# Substitutions in a minibinder against an HPt domain-containing protein

The site on this HPt domain-containing protein from Bacteroidia posed a problem of mixed chemistry. Its helices presented leucine, valine and alanine among lysine, arginine, glutamate and neutral polar residues, so a binder had to cover nonpolar surface while accommodating the charges beside it.

Target sequence: MLAEIKKQFYNDTLRELEGINGKLSAEELPVNEHAVIAEKIFTISHQISGTGPMLGFNSSSVLSRKLEKTFYHIRSGEREITPQLLWQTKRAIEAIIKAISEENSQKEF

Starting minibinder sequence: METIEEIMERLLEKAIEELADADSREIEITLKENFGFLLVTAYDEDGDETAVFVAIYSVEENEMTEFVLLLN

Predicted structure:
């Protein structure tokens, strides 16, 4: 039961993160797509930071919480998306993918 | 050849140097047989988060990823 929940969460999360990473890898992300991608990043970061720890995804969840807070402020208009932020976010998404993959291969809860 | 502990120690030293201007820092380290994860959070004098230094080392792939994410 718990192992099946963890596997489903991992597969769904990885698929979403890889989709976001692909869009961030584009040579240039059009400004009119910033709001859509920001919402996607917030949503997945919120899901990982909220559910990940109970499933043993601790390192990926800690990093995801930082992204969640960042993109919460972008959604509220307190902060703007810049090229620097997009680059840093891409690196963070890649790091979360790496961390969650490593944590998924571990058998400890 | 460096051990994972030596690699992570060197990364922590780098993180402290990168975040030297911080008022305070919080350190998160995970060491597993094939995986090292480092996250160092910088705080300003008001207690607000300003940046994180992130590093991940994969022993099997012999790959290191490191970067700074600005939080303000």
């Amino acid at each position: 039961m718990l192992a099946e929940i963890k596997k489903q969460f991992y597969n769904d999360t990885l698929r979403e993160l890889e989709g976001i990473n692909g869009k961030l890898s584009a040579e240039e992300l059009p400004v009119n797509e910033h709001a859509v991608i920001a919402e996607k990043i917030f949503t997945i970061s919120h899901q990982i930071s909220g559910t990940g720890p109970m499933l043993g995804f601790n390192s990926s969840s800690v990093l995801s919480r930082k992204l969640e807070k960042t993109f919460y402020h972008i959604r509220s208009g307190e902060r703007e998306i810049t090229p620097q932020l997009l680059w840093q976010t891409k690196r963070a998404i890649e790091a979360i993918i790496k961390a969650i993959s490593e944590e998924n291969s571990q058998k400890e809860f | 050849m460096e051990t994972i502990e030596e690699i992570m120690e060197r990364l922590l030293e780098k993180a402290i140097e990168e975040l030297a201007d911080a008022d305070s820092r919080e350190i998160e380290i995970t060491l597993k047989e094939n995986f090292g994860f480092l996250l160092v959070t910088a705080y300003d004098e008001d207690g607000d988060e300003t940046a994180v230094f992130v590093a991940i080392y994969s022993v099997e792939e012999n790959e290191m990823t490191e970067f700074v994410l600005l939080l303000n």

The 72-residue binder met these helices with four strands and adjoining loops. All structures, and all gains, losses and ties in binding, were computed rather than measured. Each step was compared with the parent, the best design up to that point. Target residues are labelled as such; all others belong to the binder.

## Step 1: T30I+E49Q

The T30I+E49Q variant was predicted to be an impaired binder. On strand 1, I30 packed against target N58 and S59 instead of hydrogen bonding to the serine. Loop residue 49 exchanged salt bridges with target K66 and K69 for hydrogen bonds and packing. Either change could have been responsible.

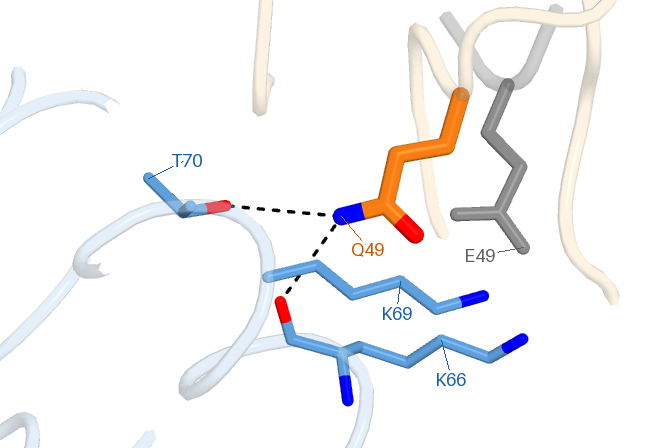
E49Q is shown with the old side chain in gray, the new one in orange, and target K66, K69 and T70 in blue. In every panel, a dashed line is a polar contact in that particular model; some don't hold up in repeat predictions, and the text doesn't count them.

## Step 2: L69S

Variant L69S behaved in the model as a compromised binder. L69, on strand 4, had rested against target Q88, which serine hardly reached, and L39 also lost contact with target L63. Serine was probably too small and polar to fill the space.

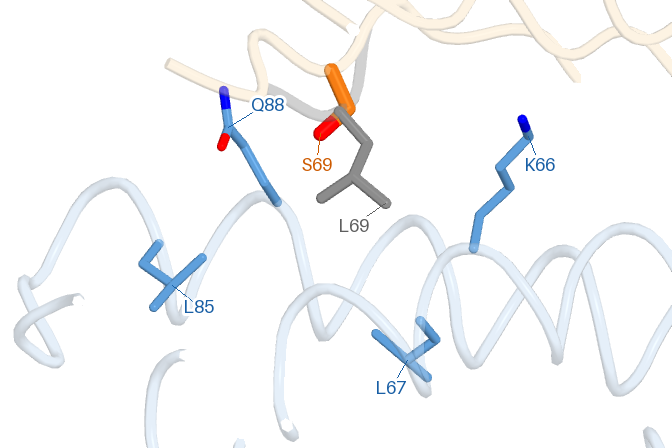
L69S is shown with target K66, L67, L85 and Q88.

## Step 3: V52Y

With V52Y, predicted binding came out far weaker than for the parent. On strand 3, tyrosine packed against target K66, which valine had only grazed, but T30 lost its hydrogen bond to target S59 and L39 its contact with target V62. The bulky ring may have disturbed the seating of the sheet.

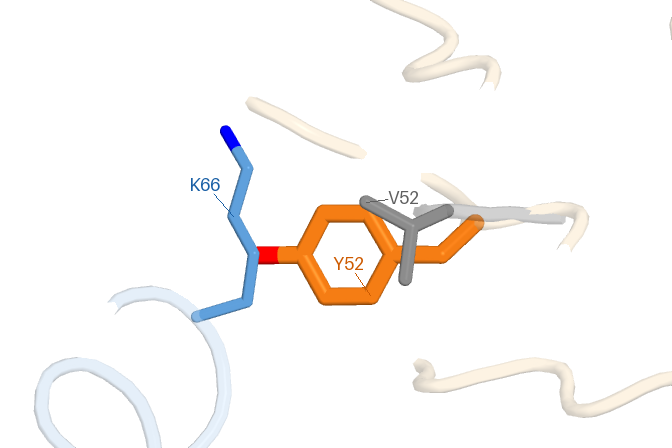
V52Y is shown beside target K66.

## Step 4: L69Q+L71V

The computed verdict on L69Q+L71V was greatly reduced binding. Q69 still lay against target Q88, but shortening loop residue 71 removed its packing on target K66, and the backbone hydrogen bond from L70 to target R79 disappeared. Reduced nonpolar bulk near the C-terminus was a plausible cause, although the substitutions were not separated.

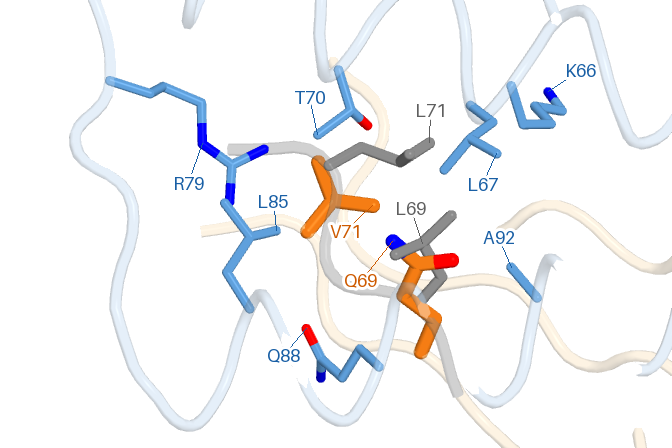
L69Q+L71V is shown with target residues including K66, R79 and Q88.

## Step 5: A20S

Under A20S, modelled binding was essentially unaffected. Neither residue at this loop position made a lasting contact with the target, which probably explained the tolerance. The substitution was not kept.

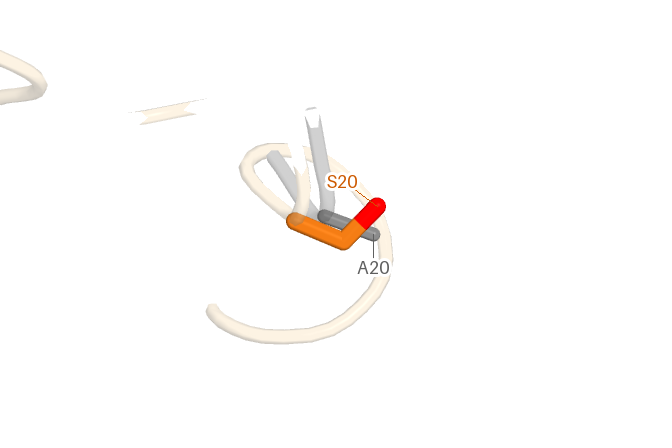
A20S is shown with no target residue near enough to be drawn.

## Step 6: F37V

The F37V variant was computed to be an impaired binder. Valine preserved this strand 2 position's contact with target S59, but nearby L39 lost its packing against target L63 and K66, and F35 against target A99. The aromatic ring appeared to support the fit of its neighbours.

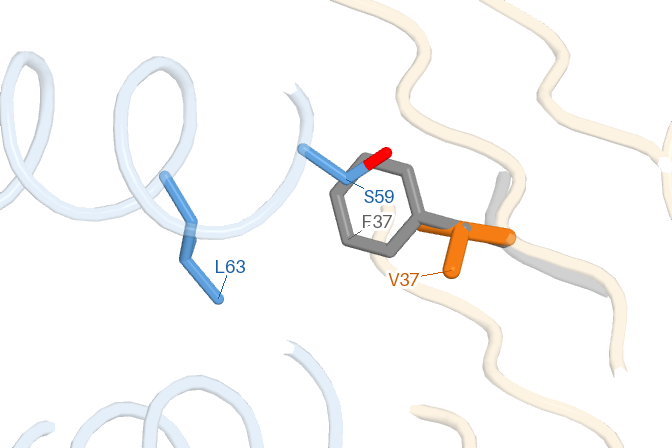
F37V is shown with target S59 and L63.

## Step 7: L39V+F67L

Variant L39V+F67L behaved as a compromised binder in the prediction. L39 had spanned target V62, L63 and K66, whereas V39 reached only target V62. On strand 4, L67 retained target R91 and A92 but lost target A95. Both smaller side chains covered less of the helices, and either could have accounted for the decline.

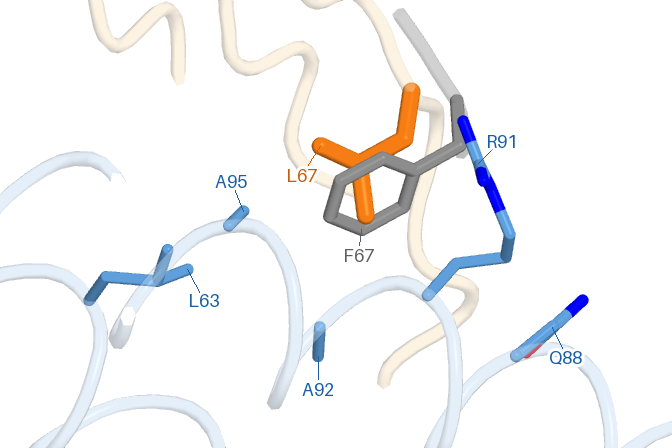
F67L is shown with target L63, Q88, R91, A92 and A95.

## Step 8: I56V+E66R

With I56V+E66R, computed binding was about equal to that of the parent, which was retained. On strand 3, V56 kept contact with target A95 but not target K98. Residue 66 hydrogen bonded to target R91 through its backbone both before and after, which may explain why charge reversal was tolerated.

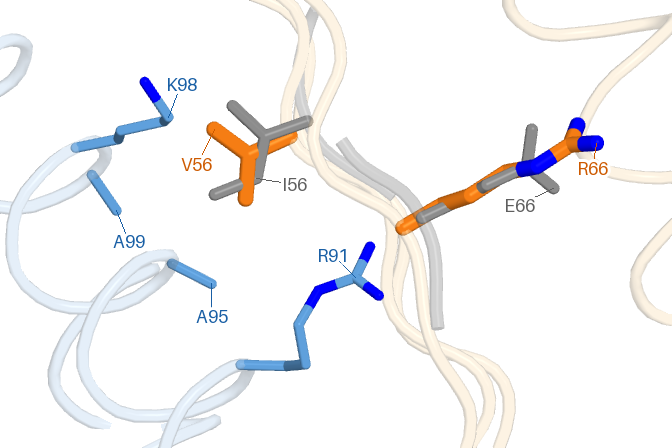
I56V+E66R is shown with target R91, A95, K98 and A99.

## Step 9: F35H+L70Y

The predicted verdict on F35H+L70Y was sharply reduced binding. On strand 2, H35 gained a hydrogen bond to target E102 but lacked the phenylalanine's packing on target A99. On strand 4, Y70 still touched target Q88 but lost the backbone hydrogen bond to it. The new polar contact apparently did not offset the combined cost.

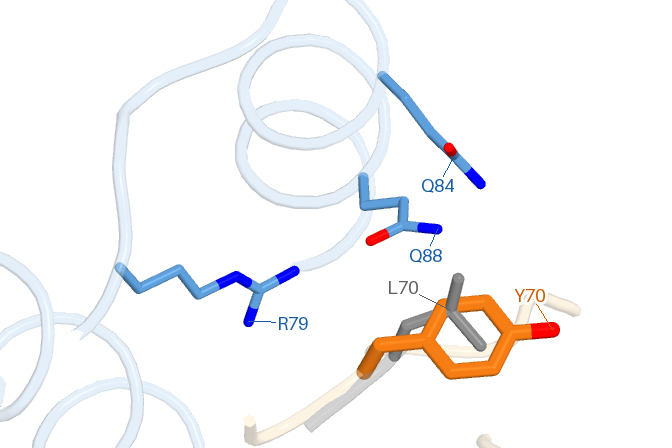
L70Y is shown with target R79, Q84 and Q88.

## Step 10: K32A

Under K32A, predicted binding was about the same. Alanine gave up most of this strand 1 position's contact with target Q106, while F35 picked up target E103. The lysine seemed dispensable, and the starting design remained the parent.

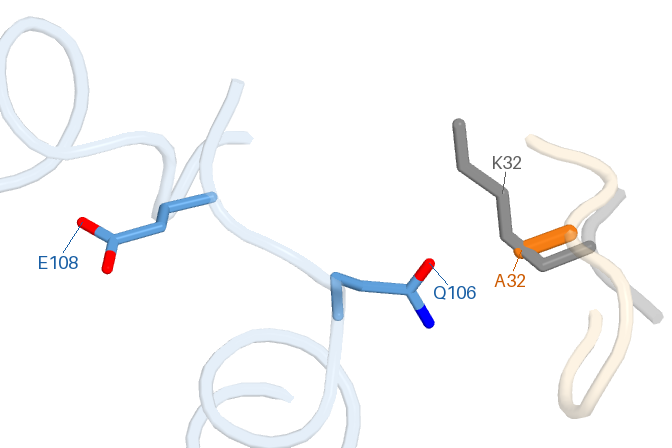
K32A is shown with target Q106 and E108.

## Step 11: E28F

The E28F variant was predicted to be an improved binder and became the parent. On strand 1, glutamate had scarcely met target V62, whereas phenylalanine lay against both target S59 and V62. F37 also gained contact with target A99. The ring probably helped by covering a partly nonpolar patch for which a carboxylate was poorly suited.

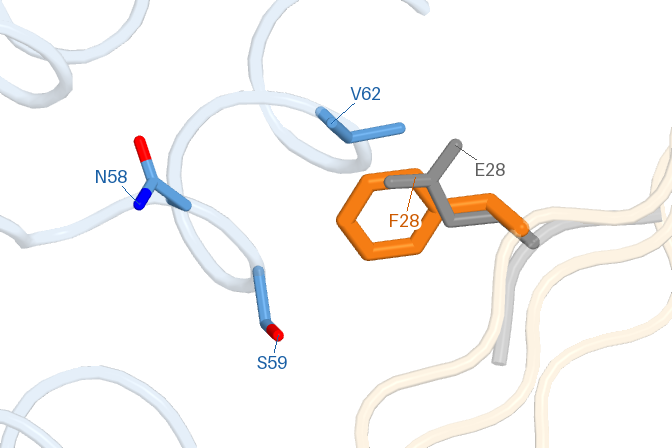
E28F is shown with target N58, S59 and V62.

## Step 12: S58K+V68Q

In the model, variant S58K+V68Q behaved as a binder equivalent to the parent, and it was not carried forward. On strand 3, K58 replaced a hydrogen bond to target E102 with a salt bridge, and on strand 4, Q68 gained a backbone hydrogen bond to target Q88. Target K98 gained a hydrogen bond from T65 but lost contact with I56 and E61, so the changes may have cancelled.

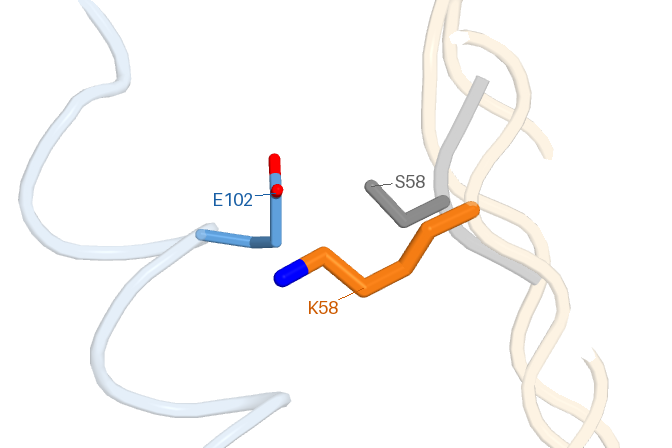
S58K is shown beside target E102.

## Step 13: I56Q+S58D

With I56Q+S58D, predicted binding came out stronger, and both substitutions joined E28F in the parent. Q56 preserved packing against target A95 and K98 and added a hydrogen bond to the backbone of target A95. D58 formed a salt bridge with target K98 as E61 lost its own, but sat near the like charge of target E102. The new polar contacts presumably outweighed that repulsion, although neither substitution was tested alone.

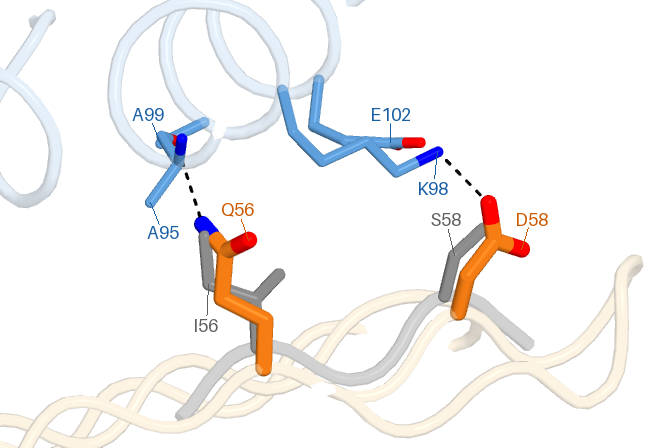
I56Q+S58D is shown with target A95, K98, A99 and E102.

## Step 14: F37N+E49D

The F37N+E49D variant was computed to be a severely impaired binder. In the parent, F37 lay against target S59 and A99, and E49 formed salt bridges with target K66 and K69. The variant could not be placed reliably on the target, so no new contacts could explain the result. Loss of the ring was a plausible contributor, given F37V.

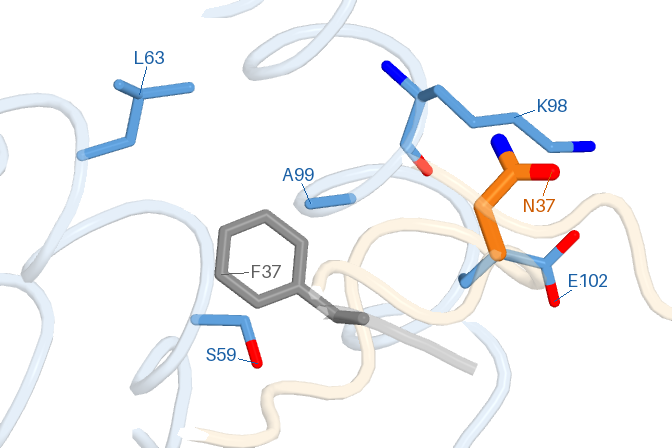
F37N, superimposed on the parent's pose, is shown with target S59, L63, K98, A99 and E102.

## Step 15: F37T+V52Y

Under F37T+V52Y, modelled binding was far worse. T37 only brushed target S59 and L63 and no longer reached target A99, while Y52 contacted target K66 as valine already did in this parent. L39 lost its packing against target V62 and L63. Both a smaller residue 37 and Y52 had been unfavorable alone, so both may have contributed.

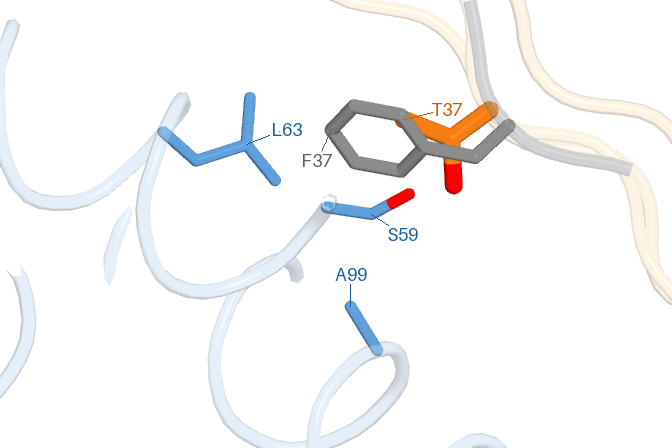
F37T is shown with target S59, L63 and A99.

## Step 16: L69F+L71M

The L69F+L71M variant was predicted to be an equivalent binder and was not kept. F69 extended its contacts beyond target Q88 to target L67, T70 and A92. M71 retained target K66 and added packing on target K69 and a backbone hydrogen bond to target R79. The contacts did not explain why this broader coverage brought no gain.

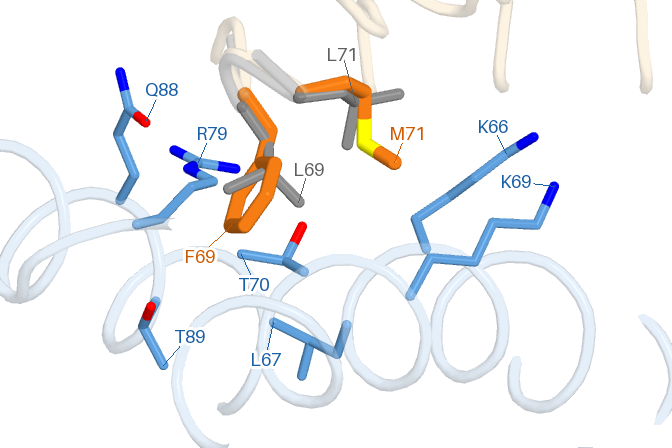
L69F+L71M is shown with target residues including K66, L67, K69, T70, R79 and Q88.

## Step 17: F67Y

Variant F67Y behaved in the model as a heavily compromised binder. Tyrosine kept the packing against target R91, A92 and A95 and hydrogen bonded to the backbone of target A92, but the backbone hydrogen bond from E66 to target R91 was lost. Fitting a hydroxyl into this close contact, away from water, probably cost more than its hydrogen bond returned.

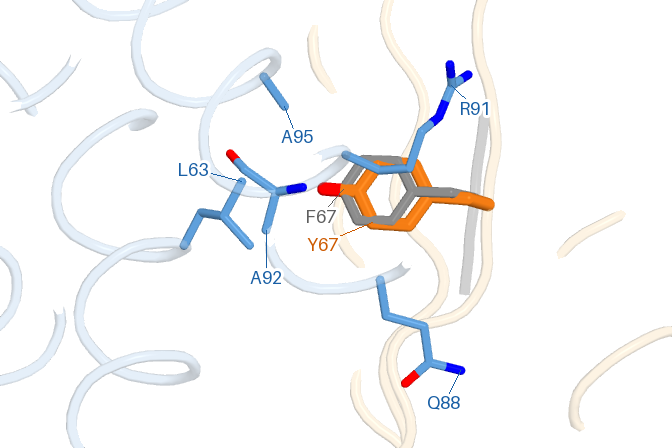
F67Y is shown with target L63, Q88, R91, A92 and A95.

## Step 18: E49Q+L71M

With E49Q+L71M, computed binding came out about equal, and the parent was retained. Q49 replaced the salt bridges to target K66 and K69 with a hydrogen bond to the former, while M71 packed against both lysines. Either the salt bridges mattered little or methionine compensated for their loss.

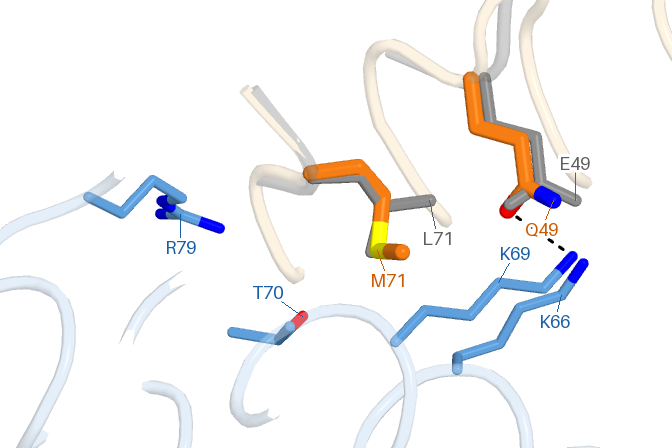
E49Q+L71M is shown with target K66, K69, T70 and R79.

## The final design: E28F+I56Q+S58D

The best design overall carried E28F+I56Q+S58D. It was predicted to bind far better than the starting design, and its interface was modelled with confidence.

Final sequence: METIEEIMERLLEKAIEELADADSREIFITLKENFGFLLVTAYDEDGDETAVFVAQYDVEENEMTEFVLLLN

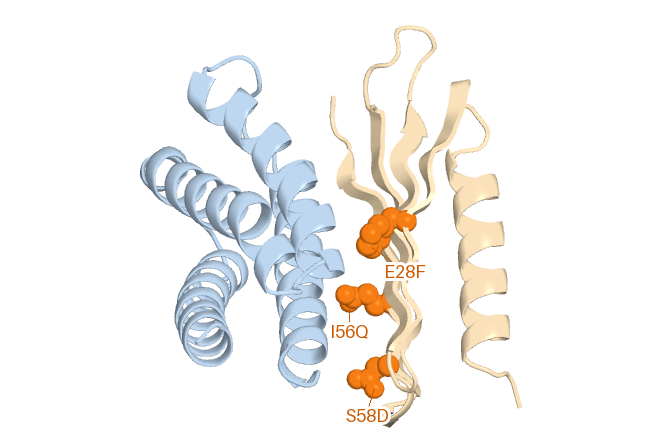
The final complex is shown with the target in pale blue, the binder in pale orange and the side chains of E28F+I56Q+S58D as orange spheres.

## What the target wanted from a binder

The predictions favored a largely nonpolar sheet face laid across the helices. F28, F37 and L39 covered the stretch from target S59 to target K66, F35 met target A99 and E102, and F67 lay over target R91, A92 and A95. Phenylalanine was preferred at binder positions 28, 37 and 67, while positions 69 and 71 were suited by leucine or larger nonpolar residues. Beside this core, the predictions favored Q56 and D58 together, bonding to the backbone of target A95 and the charge of target K98.

The predictions argued against shrinking binder residue 37, placing serine at 69, or introducing tyrosine at 52 or 67. Paired substitutions also cast doubt on shorter side chains at 39 and 71 and on histidine at 35. Extra contacts alone were no guarantee of better predicted binding: the favored changes added them while preserving the packing of F35, F37, L39 and F67 and the backbone hydrogen bond from E66 to target R91.